Target, the rhodanese domain of tRNA 2-selenouridine synthase from Verminephrobacter eiseniae: FLHDVPLLDVRAPVEFAQGAFPGAVNHPLMDDAERHQVGLCYRQQGQPAAIALGQQLVSGHTRRERIAAWAAFAQAHPDGLLYCLRGGLRSQIALQWLHSEAGIAYPRVPGGYKALRMFLIDTTQ

Starting design, a 91-residue minibinder: DSEAQQQFFFGLLIFLDIPGEDATLSDLIEAAVYIAGQNEETEEFVLKAFSKLIGKKFETLEEIEEFYENNPDLYSDKYDLFDDLFEVANQ

The site is mostly helical. It includes nonpolar target residues such as M30, I51, V58, L89, I93 and W97, among polar ones such as R35, Q47, Q55, Q92 and Q96. The binder lays helix 1 across this surface, with helix 2 near the target's P48 and I51 and helix 5 near its L89 and Q92. All structures and outcomes here are computed, and none is measured. Each variant is built on the reference, the best design so far, and compared with it.

P19R/N90Q replaces a helix 1 proline that grazes the target's R35 and a helix 5 asparagine that grazes its Q96. The variant ranks better and becomes the reference. R19 lies against the target's Y42 and hydrogen-bonds to its Q47, while the binder's Q90 stays peripheral and its L16 and Y34 lose some contacts. Arginine's reach and the removal of a helical proline are plausible reasons, though the swaps are not separated.

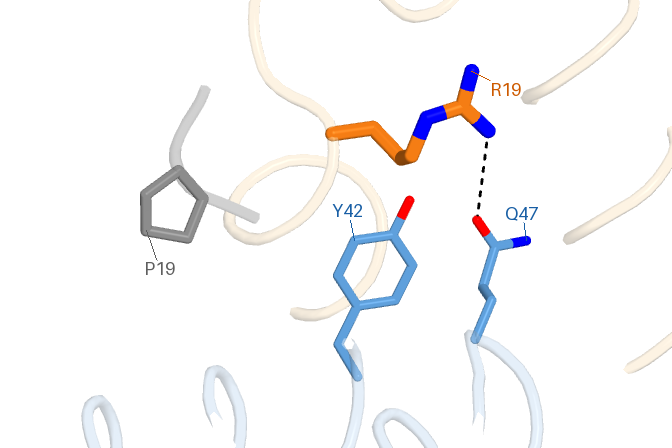
P19R near the target's Y42 and Q47, with the old binder laid onto the new pose; old side chains are gray, new ones orange and target residues blue. In every panel, a dashed line is a polar contact in that particular model; the text goes by what most predictions agree on, which may be fewer bonds.

In D1Q/F86L, the binder's terminal aspartate hydrogen-bonds to the target's S100, and its helix 5 phenylalanine rests on Q92 and Q96. The calculation disfavors the pair. Q1 bonds to the target's Q96 instead, and L86 packs only against Q92. The smaller side chain may cover too little surface, but the terminal swap could also contribute.

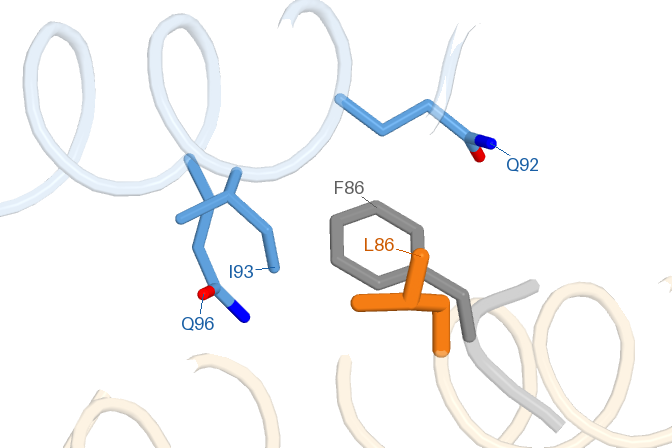
F86L beside the target's Q92, I93 and Q96.

I14D changes a helix 1 residue seated against the target's I51, G54 and Q55. Predicted binding is greatly reduced. The variant cannot be placed with confidence, so its contacts are unknown. Burying a carboxylate where isoleucine fits closely is probably costly.

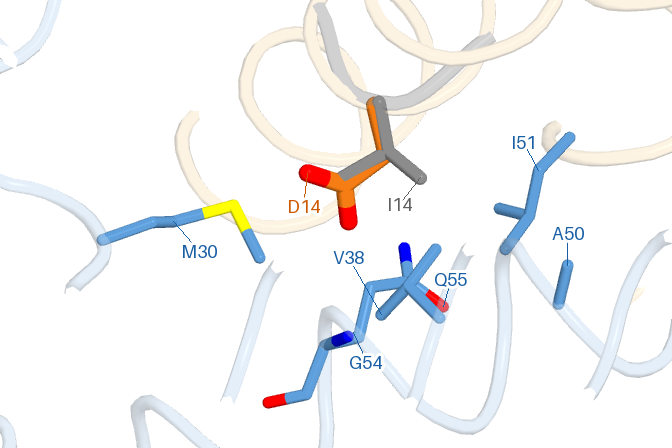
I14D laid onto the earlier pose, among the target's M30, V38, A50, I51, G54 and Q55.

L16A/A31Q alters two marginal positions, L16 in helix 1 near the target's L89 and A31 in helix 2 near its Q47. The ranking is about the same, and the reference stays. A16 makes no lasting contact, while Q31 bonds to the target's Q47 and packs against I51. Other contacts come and go, including the loss of the binder's Q38 bond to Q55, so gains and losses may cancel.

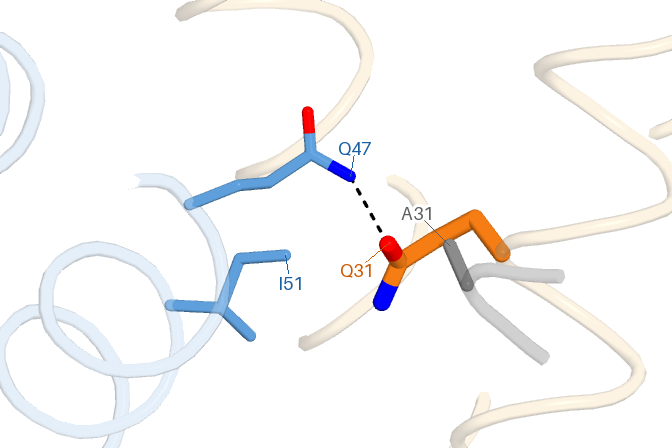
A31Q with the target's Q47 and I51.

L13A/F82Y involves a helix 1 leucine that nestles against the target's L89, R90 and I93, and a helix 5 phenylalanine that also meets L89. The modelled interface deteriorates. A13 only brushes the target's L89 and I93, while Y82 keeps the ring's contact. A gap left by alanine is a likely cause, though the added hydroxyl may matter too.

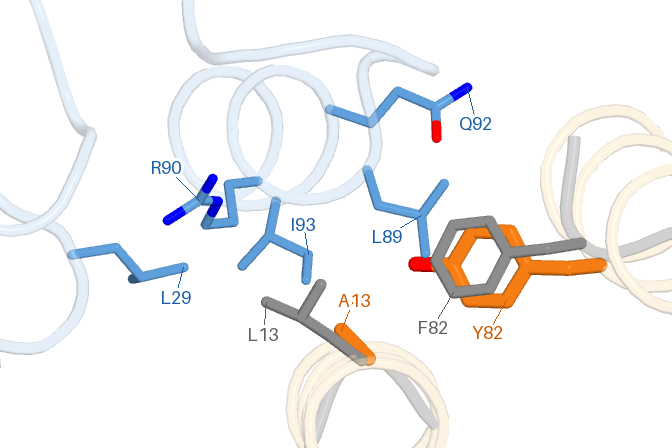
L13A/F82Y around the target's L29, L89, R90, Q92 and I93.

D83Q/F86W falls in helix 5, where D83 skims the target's L89 and Q92 and F86 lies on Q92 and Q96. The calculation favors this variant, and both swaps are carried forward. Q83 hydrogen-bonds to the target's Q92, W86 extends its packing to I93, and the binder's Y34 regains a bond to the P48 backbone. A longer, neutral amide and a broader ring both appear to suit this patch, and their shares are unknown.

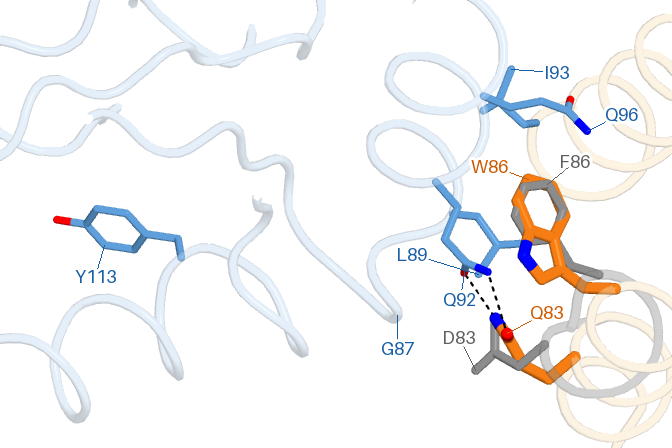
D83Q/F86W facing the target's G87, L89, Q92, I93, Q96 and Y113.

Q6I/F10Y lies in helix 1. Q6 bonds to the target's R63 and packs against Q96 and W97, while F10 sits among L29, M30, Q55, V58 and W97. The variant ranks far worse. I6 keeps the packing without the hydrogen bond, and Y10 has the same neighbors as before. The binder's E3 also pairs with the target's R63 and nears E101. A hydroxyl in a largely nonpolar pocket may be costly, but the contacts alone do not explain so large a drop.

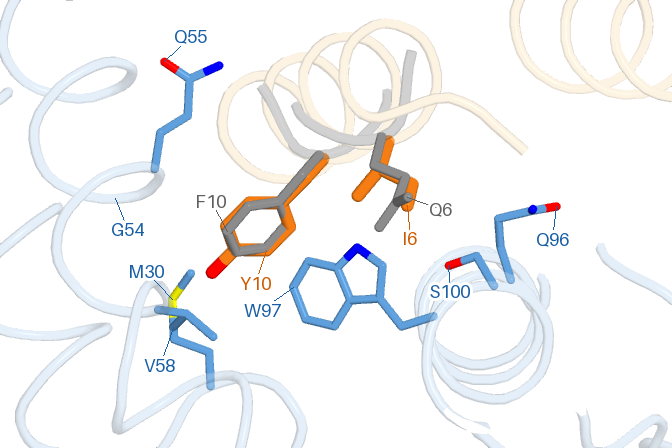
Q6I/F10Y with the target's M30, G54, Q55, V58, Q96, W97 and S100.

Q6R changes only the glutamine that meets the target's R63, Q96 and W97. Predicted binding is essentially unchanged, and the swap is not kept. R6 retains the packing, adds the target's S100 and forms a salt bridge with E101, but sits near the positive R63. The binder's E3 has the opposite mix, attracted by R63 and repelled by E101, so the charge effects probably offset each other.

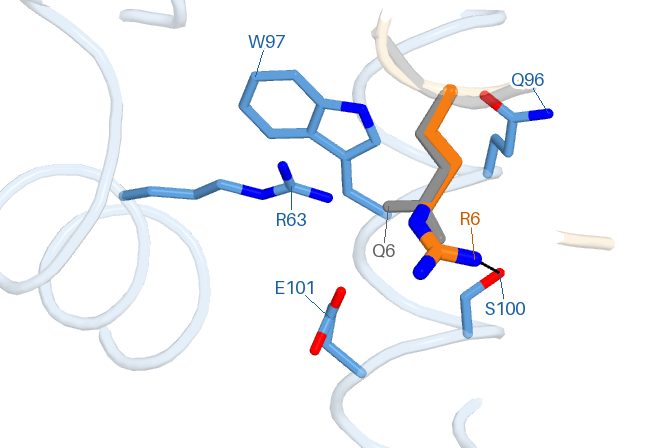
Q6R among the target's R63, Q96, W97, S100 and E101.

Q5L/F82Y combines a helix 1 position that scarcely reaches the target's Q96 with the ring that rests on its L89. The pair is expected to hurt. L5 finds no stable partner, Y82 still meets L89, and the binder's Y34 and Q38 lose their hydrogen bonds to the target. Both variants with Y82 rank worse, which casts suspicion on the hydroxyl without isolating it.

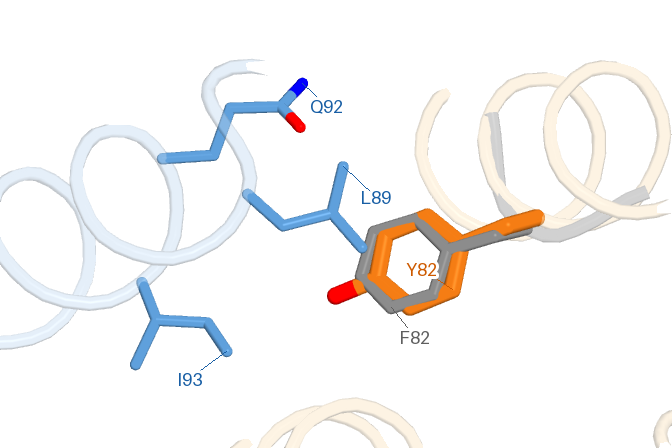
F82Y next to the target's L89, Q92 and I93.

F10M replaces the ring held among the target's L29, M30, Q55, V58 and W97. Predicted binding is reduced. Methionine keeps M30, V58 and W97 but loses L29 and Q55, and some packing by other binder residues falls away. A slim, flexible chain seems to fill this pocket less well than a flat ring.

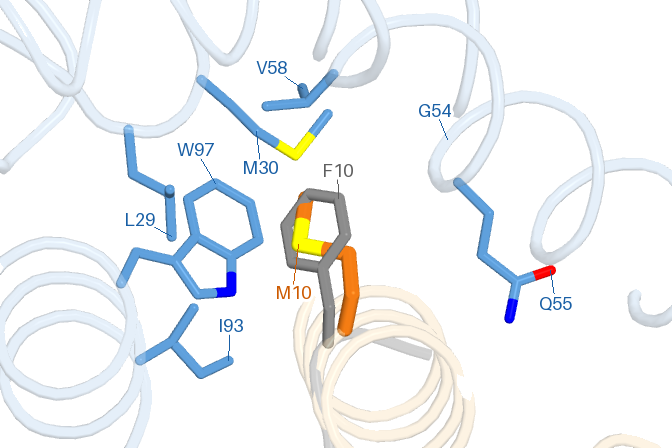
M10 and the original F10 amid the target's L29, M30, G54, Q55, V58, I93 and W97.

I18L swaps a helix 1 residue that touches the target's V38, Y42 and A50. It ranks about level with the reference and is set aside. Leucine keeps V38 and Y42 and gives up A50, suggesting that this spot accepts either branching pattern.

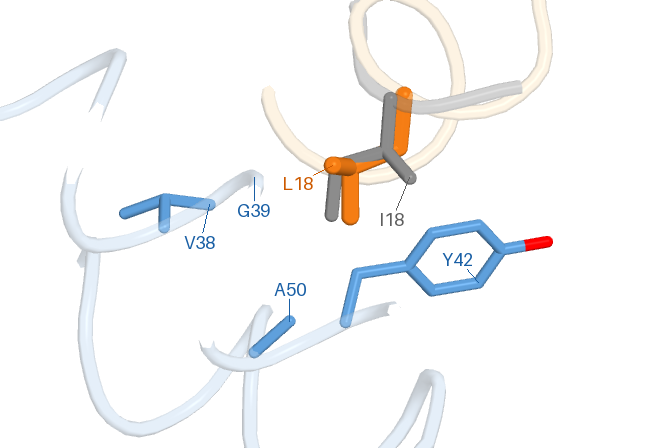
I18L beside the target's V38, G39, Y42 and A50.

I14Y returns to the isoleucine against the target's I51, G54 and Q55. The calculation strongly disfavors it. No reliable pose emerges. The helices probably approach too closely at G54 to admit a large ring; taken with I14D, this suggests that both size and polarity matter here.

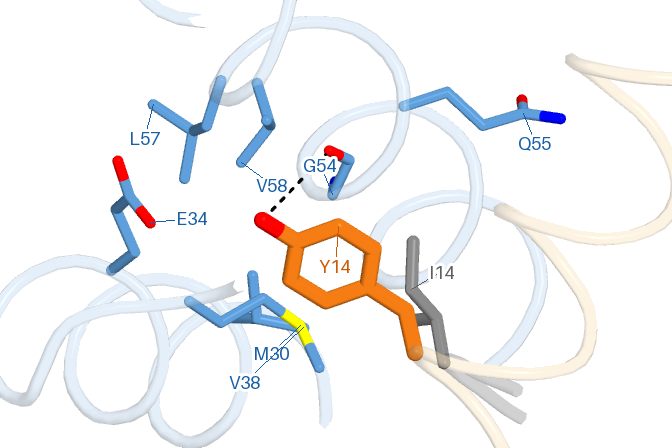
I14Y with the target's M30, E34, V38, G54, Q55, L57 and V58.

Y79W/Q83L changes helix 5, where Y79 leans on the target's L89 and Q83 bonds to its Q92. The variant ranks worse. W79 still packs against L89, while L83 makes only glancing contact with the target's L89, Q92 and Y113. The lost hydrogen bond is a reasonable explanation, although the bulkier ring may share the cost.

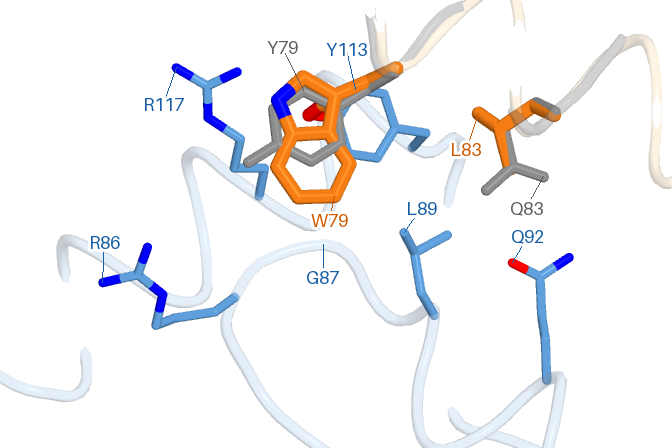
Y79W/Q83L near the target's R86, G87, L89, Q92, Y113 and R117.

F9L shortens a helix 1 side chain that packs against the target's I93. The modelled interface deteriorates. Leucine only grazes I93 and Q96, so the ring's reach is probably needed.

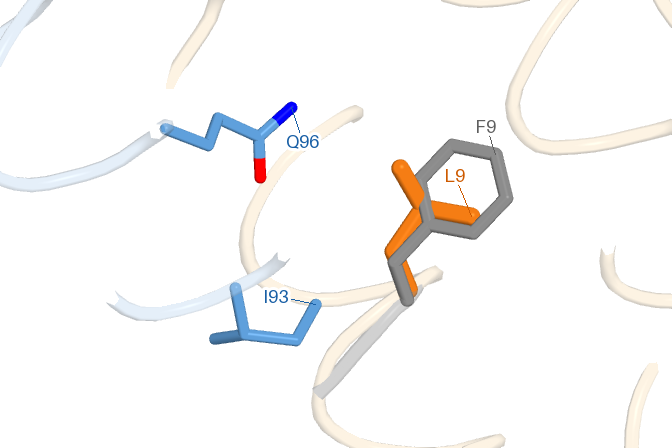
F9L opposite the target's I93 and Q96.

D27N removes a charge from helix 2, at a position in light contact with the target's Q47. The ranking hardly moves, and the reference stands. N27 is just as peripheral, and new bonds from the binder's Q6 to S100 and R19 to Y42 bring no evident benefit. The charge here seems to matter little.

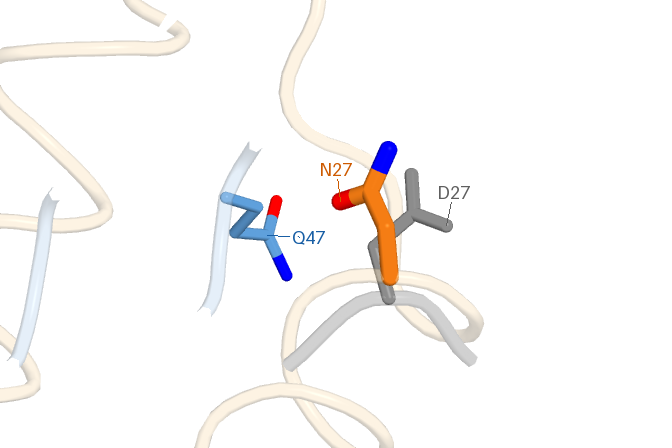
D27N near the target's Q47.

F15L replaces a helix 1 ring lying on the target's Q47 and I51. The swap is expected to help, and it enters the reference. L15 packs against Q47 alone. The binder's R19 moves its hydrogen bond from the target's Q47 to Y42, D27 gains a backbone bond with Q47, and Y34 loses its bond to P48. A smaller side chain may let this corner settle, though the mixed contact changes give no clear explanation.

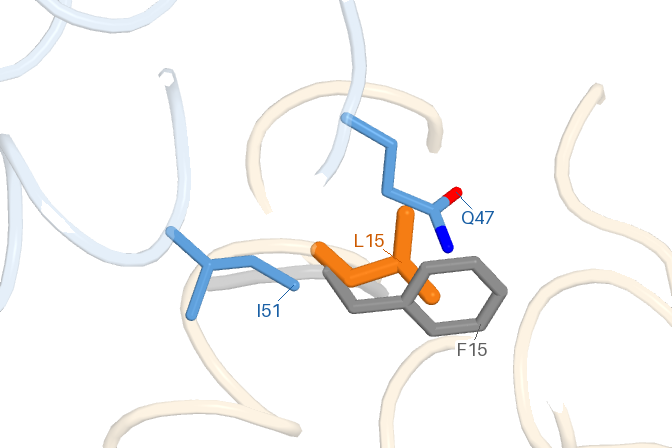
F15L with the target's Q47 and I51.

The best design overall carries F15L/P19R/D83Q/F86W/N90Q. It ranks far better than the start, and its interface is predicted with confidence.

Final sequence: DSEAQQQFFFGLLILLDIRGEDATLSDLIEAAVYIAGQNEETEEFVLKAFSKLIGKKFETLEEIEEFYENNPDLYSDKYDLFQDLWEVAQQ

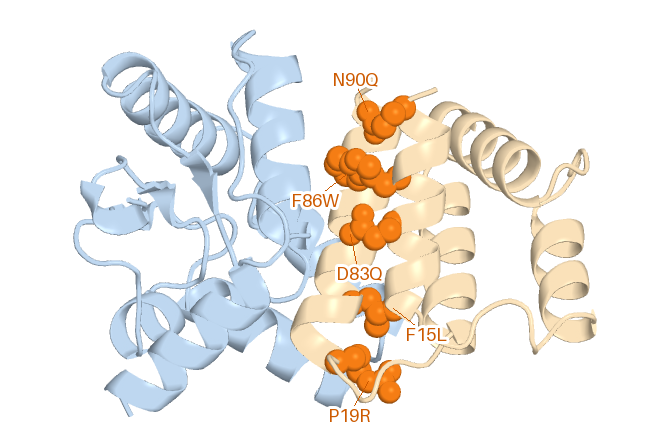
The final complex, with the target pale blue, the binder pale orange and side chains that differ from the start as orange spheres.

For this target, the predictions favor a closely fitted nonpolar face on binder helix 1: phenylalanine at 9 against the target's I93, phenylalanine at 10 in the M30/V58/W97 pocket, and isoleucine at 14 over G54. Leucine at 13 probably belongs to this core too. Position 18 takes isoleucine or leucine, and leucine is preferred to phenylalanine at 15. Around the core, the binder's D17 keeps its salt bridge to the target's R35, though it is never varied, and position 6 accepts glutamine or arginine. On the evidence of paired swaps, the calculation also favors arginine at 19 by the target's Y42, glutamine at 83 bonded to its Q92, and tryptophan at 86 across Q92, I93 and Q96.

The predictions argue most strongly against aspartate or tyrosine at binder position 14, and also against slimmer side chains at 9 and 10. Tyrosine at 10 or 82, isoleucine at 6, alanine at 13 and leucine at 83 or 86 are suspect, though each appears only alongside another swap. Extra polar contacts at the rim do not reliably improve predicted binding.